Student: The target is phosphocarrier protein HPr from Bacillota: MIEKTVKIENELGLHARPAALFVRECSKYKSEIYLKKNDFQINAKSIMGIMAMGISEGDEVEIIVDGPDEERAMSEIVKVLEEL

The starting minibinder is: SIAREVRELLDAFDDDDAERILREGEEDYRELRRNYPGEKARRVLRRYYRLMREFGRLLRENRRRRRRRRN

Tutor: Every complex here is modelled, and every binding outcome is predicted rather than measured.

Student: The first step is E8→F + F55→E. Binder E8 rests on target A16, and binder F55 on target M48. Is the variant predicted to bind more strongly or more weakly than the start?

Tutor: Far more weakly, so the start remains the incumbent. No reliable pose emerges. A charge beside the greasy target M48 may be costly, but the two changes can't be separated.

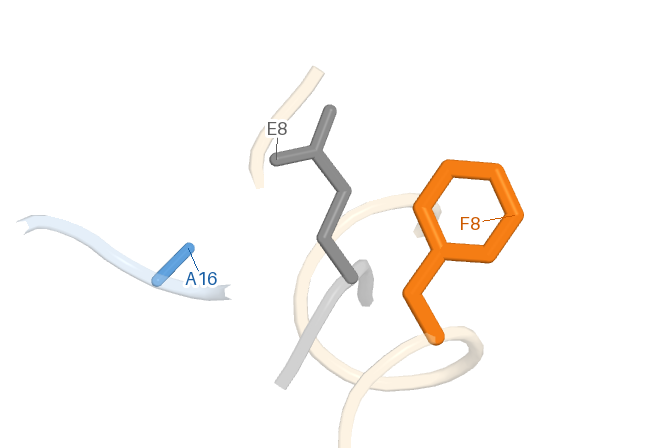
E8→F near target A16, with the old side chain gray, the new one orange and the target blue. These views use one predicted model apiece and draw its polar contacts as dashes; the text goes by what most predictions agree on, which may be fewer bonds.

Student: Binder loop residue Y36 lies against target F40 and hydrogen-bonds to the backbone of target Q41. What's the predicted verdict on Y36→L?

Tutor: Unfavorable: weaker binding. Leucine finds no lasting contact, and binder L32 also leaves target F40. It probably lacks the reach, and its side chain cannot hydrogen-bond.

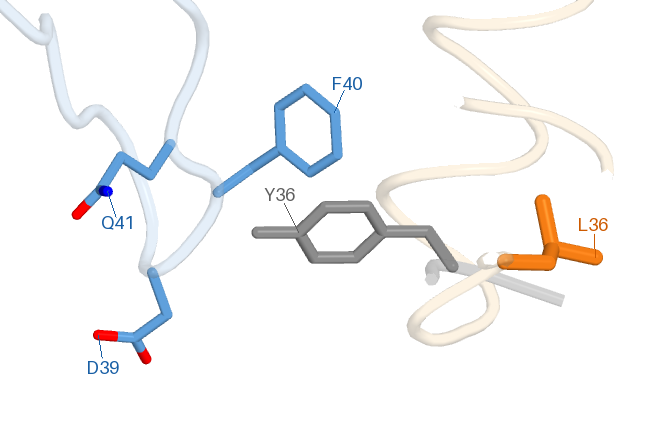
Y36→L with target D39, F40 and Q41.

Student: Y48, in the binder's third helix, covers target M48, G49 and A52. Does Y48→F enhance modelled binding?

Tutor: Yes, and it becomes the incumbent. The ring keeps those partners. Binder I21, D28 and K40 gain contacts with target I47, S46 and F40 respectively, while binder E5 loses its packing against target M51. This nonpolar patch probably prefers a ring with no hydroxyl to bury.

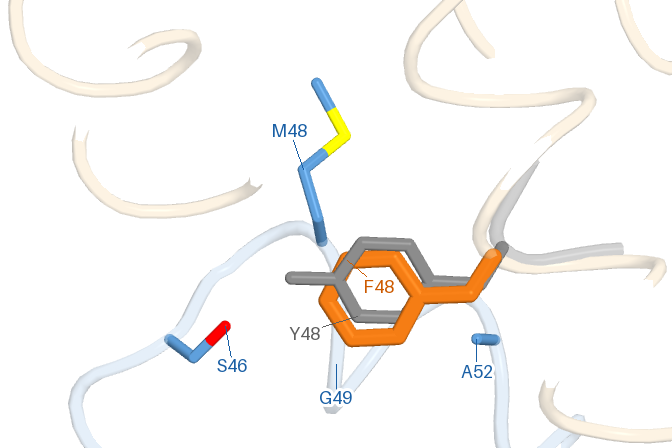
Y48→F with target S46, M48, G49 and A52.

Student: Binder loop residue K40 now touches target D39 and F40. Is K40→Y predicted to give the better binder?

Tutor: No, predicted worse. Tyrosine meets target N38 and F40 and hydrogen-bonds to the backbone of target M53. Other packing appears, but binder D28 loses target S46. Losing a positive charge beside the acidic target D39 may outweigh the gains.

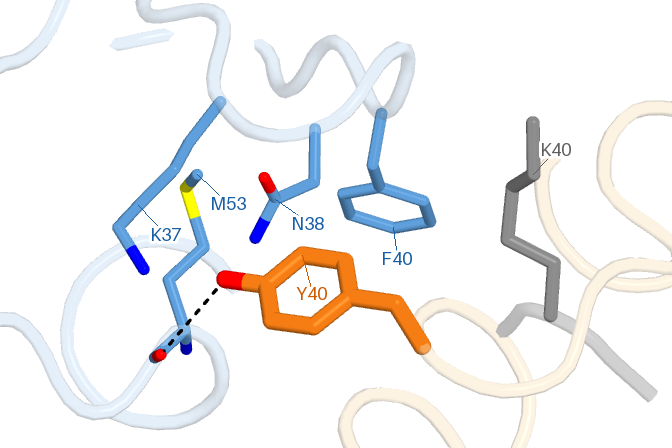
K40→Y with target K37, N38, F40 and M53, the old binder overlaid on the new pose.

Student: G25, in the binder's second helix, grazes target M48. R47, in its third, touches target A52 and hydrogen-bonds to the backbone of target M51. Is binding lost with G25→F + R47→M?

Tutor: Yes, predicted binding declines sharply, leaving no trustworthy pose. A bulky ring may not fit where glycine sits, and methionine cannot supply arginine's hydrogen bond, but neither effect is isolated.

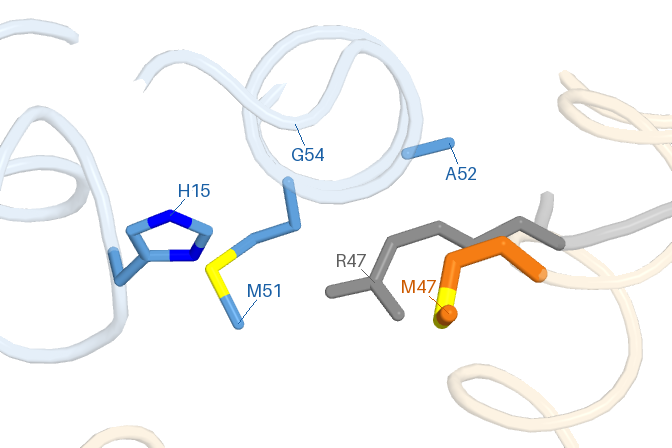
R47→M with target H15, M51, A52 and G54.

Student: Back to E8, in the binder's first helix, against target A16. Is E8→K expected to increase affinity?

Tutor: No; little difference is expected, so E8 stays. Lysine touches target A16 too, suggesting that charge matters little here.

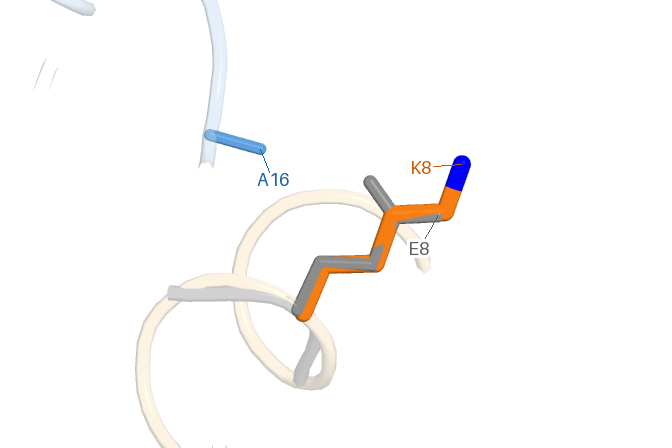
E8→K beside target A16.

Student: Binder F48 sits over target M48, G49 and A52. Is the F48→R variant modelled as stronger or weaker than the incumbent?

Tutor: Much weaker. Arginine retains only target A52. Binder D17 gains a salt bridge to target R24, and binder Y36 a hydrogen bond to the backbone of target D39, but these apparently cannot offset replacing a well-packed ring with a charge.

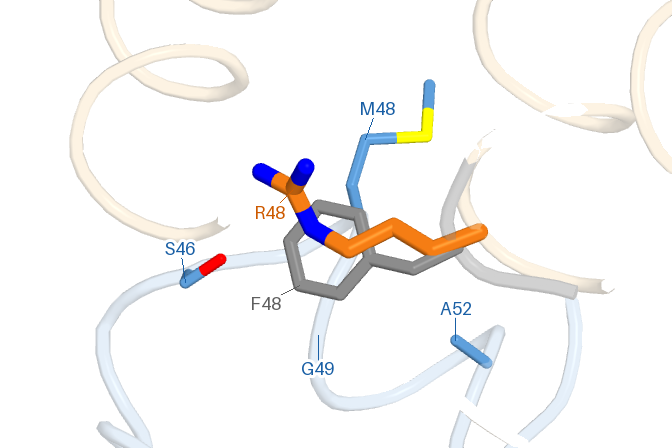
F48→R with target S46, M48, G49 and A52.

Student: F55, in the binder's third helix, leans on target M48. What's the computed verdict on F55→L?

Tutor: Favorable: stronger predicted binding, so L55 joins F48 in the incumbent. Leucine only brushes target M48, so the contacts don't explain the gain. Perhaps a smaller nonpolar group fits more comfortably.

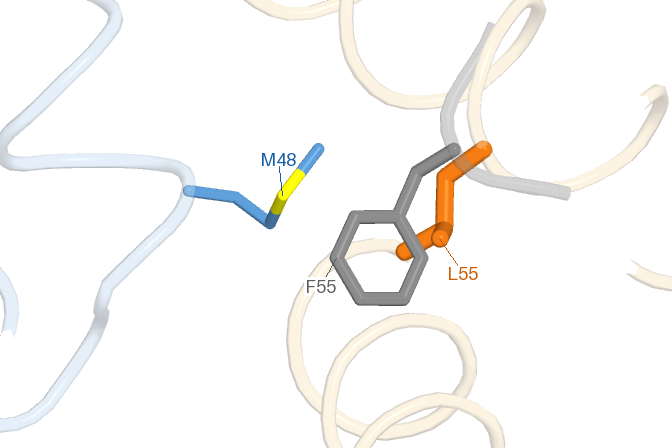
F55→L beside target M48.

Student: Binder Y36 still holds target F40 and the Q41 backbone. Does Y36→K enhance binding?

Tutor: No, it reduces predicted binding. Lysine settles on no partner, and binder F13, D28 and K40 lose target R24, S46 and F40 respectively. A flexible, charged chain seems a poor substitute for the ring.

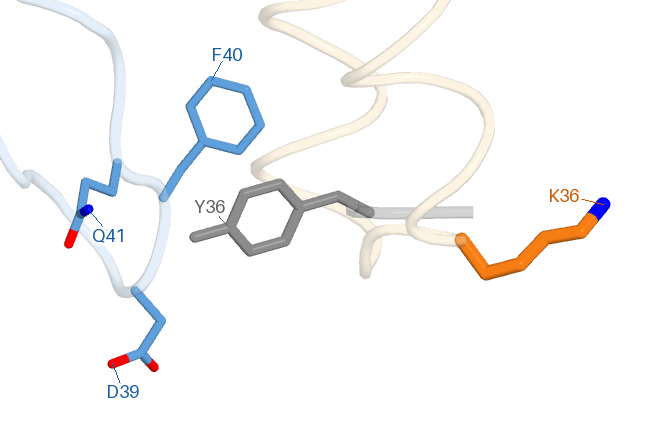
Y36→K with target D39, F40 and Q41.

Student: E5, in the binder's first helix, skims target H15 and M51, while M52, in its third, meets target M48. Is E5→Y + M52→E predicted to bind better?

Tutor: No, predicted far worse. Tyrosine packs against target H15 and M51, and binder E52 and L51 touch target M48, but binder R47 loses its hydrogen bond to target M51. Burying glutamate against methionine is a plausible cause, though the tyrosine could contribute.

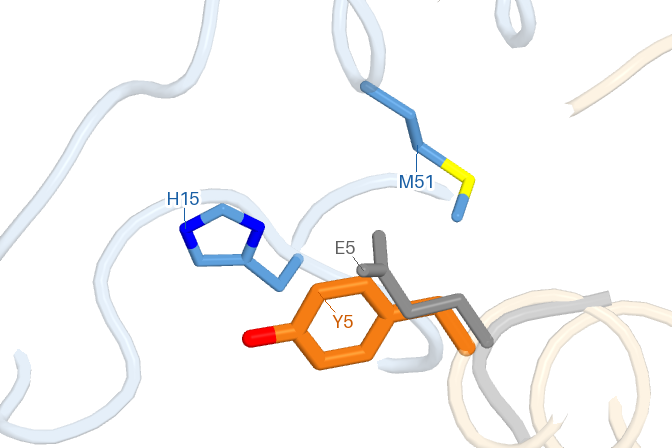
E5→Y with target H15 and M51.

Student: Binder R47 hydrogen-bonds to the backbones of target M51 and A52, and binder L51, on the same helix, packs against both residues. Is binding lost with R47→L + L51→M?

Tutor: Yes, computed binding falls steeply. Binder L47 touches target A52 without hydrogen bonds, and the new methionine adds target M48. Binder E8 and K40 lose target A16 and F40 respectively. Either lost bonds or altered packing could be responsible.

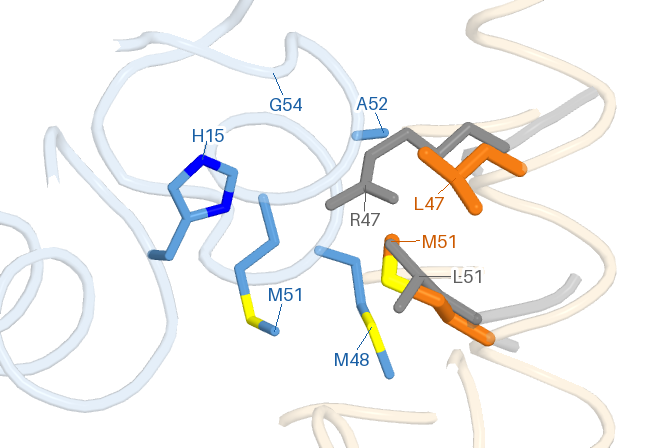
R47→L + L51→M with target H15, M48, M51, A52 and G54.

Student: Take binder Y36 again, on target F40 and the Q41 backbone. Is Y36→Q expected to increase affinity?

Tutor: No; a decrease is expected. Glutamine keeps both interactions, yet binder D28 loses target S46, and binder K40 trades target F40 for N38. With leucine and lysine also faring worse, tyrosine's ring probably matters beyond the hydrogen bond.

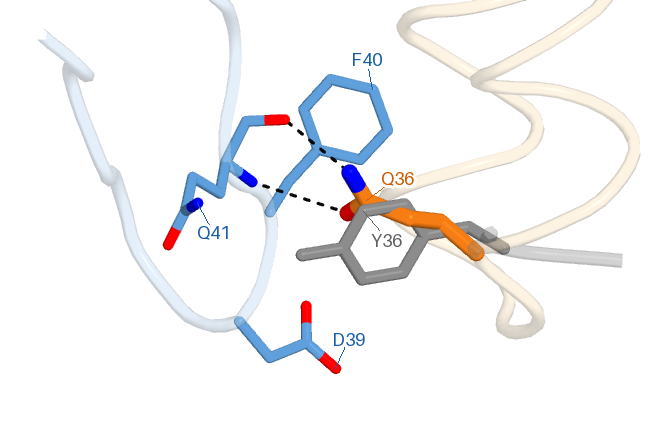
Y36→Q with target D39, F40 and Q41.

Student: Binder F48 covers target M48, G49 and A52, and binder L51 meets target M51 and A52. Does F48→V + L51→F give a stronger or weaker binder?

Tutor: Far weaker, by prediction. Valine reaches only target A52, while the new ring at 51 adds target M48. Binder F13 and D28 lose target R24 and S46 respectively. A ring at 51 apparently cannot replace one at 48, though either change may hurt.

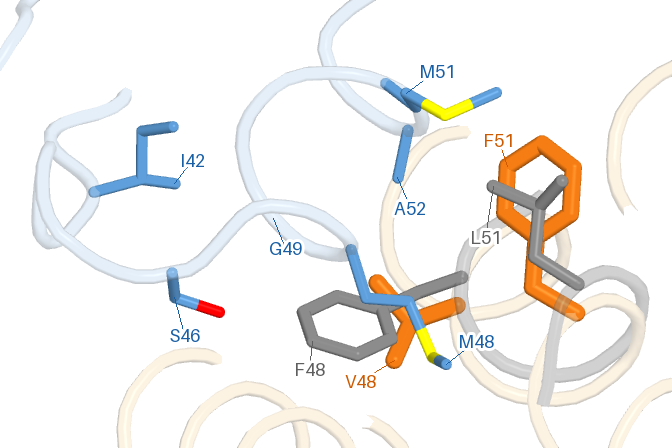
F48→V + L51→F with target I42, S46, M48, G49, M51 and A52.

Student: A12, in the binder's first helix, hydrogen-bonds through its backbone to target R24. D17, in its second, has no stable target partner. What's the verdict on A12→L + D17→Q?

Tutor: Favorable: stronger modelled binding, and both enter the incumbent. Leucine lies against target R17, glutamine has no lasting contact, and binder F13 shifts from target R24 to I47. Added nonpolar packing may help, but neither change can take the credit alone.

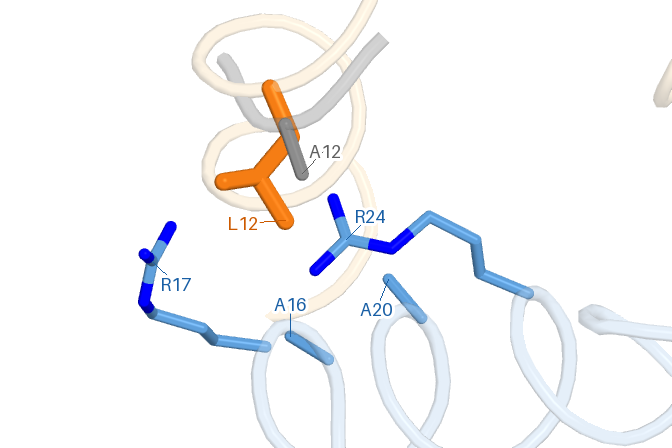
A12→L with target A16, R17, A20 and R24.

Student: L32, in the binder's second helix, touches target F40. Does L32→W enhance binding?

Tutor: No, predicted binding drops. Tryptophan meets target I42 and M53 instead. Binder K40 loses target D39, and binder V44 loses target F40 and M53, so the large ring probably disturbs its neighbors.

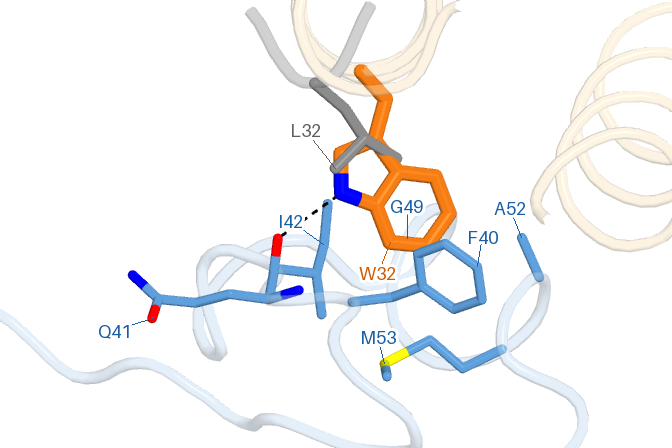
L32→W with target F40, Q41, I42, G49, A52 and M53.

Student: Binder R47 still touches target A52 and hydrogen-bonds to the target backbone at M51 and A52. Is R47→L alone predicted to be better?

Tutor: No, predicted comparable, so R47 stays. Leucine keeps the packing against target A52, and the hydrogen bonds seem dispensable. That casts suspicion on L51→M, or the combination, in the earlier pair, although the incumbent now differs.

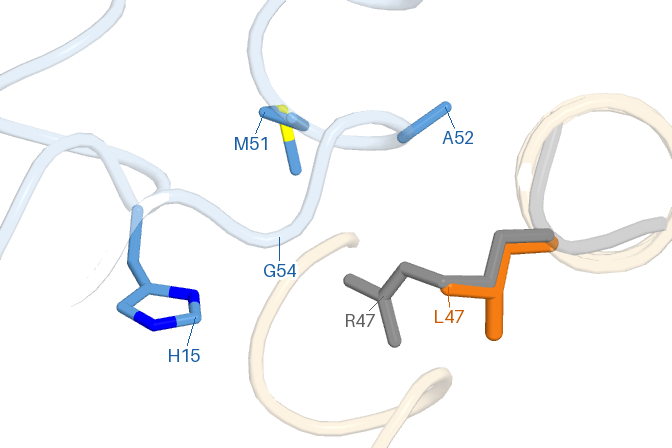
R47→L with target H15, M51, A52 and G54.

Student: Which design is best overall?

Tutor: The one carrying A12→L + D17→Q + Y48→F + F55→L, with a confidently modelled interface and far better predicted binding than the start: SIAREVRELLDLFDDDQAERILREGEEDYRELRRNYPGEKARRVLRRFYRLMRELGRLLRENRRRRRRRRN

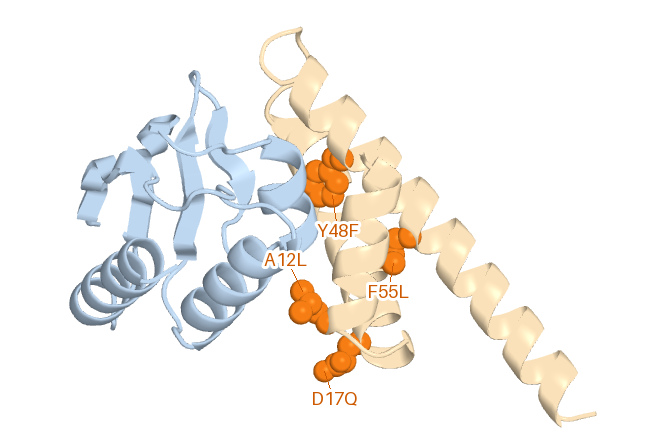
The final complex, with the target pale blue, the binder pale orange and side chains that differ from the start as orange spheres.

Student: What does this target want from a binder?

Tutor: The predictions favor a fitted nonpolar surface over target I47, M48, G49, M51 and A52. On the binder, that means phenylalanine at 48 and leucine at 55, with L51 and M52 retained, though the evidence for those two comes from paired changes. Around target F40, they favor binder Y36 for its ring and hydrogen bond, a modestly sized L32, and K40 beside target D39. Binder L12 and Q17 help as a pair, while position 8 tolerates lysine and 47 tolerates leucine.

They argue against charges facing the target's M48 patch, tryptophan's bulk at binder position 32, and giving up the ring at binder 36 or 48, even when new contacts appear elsewhere.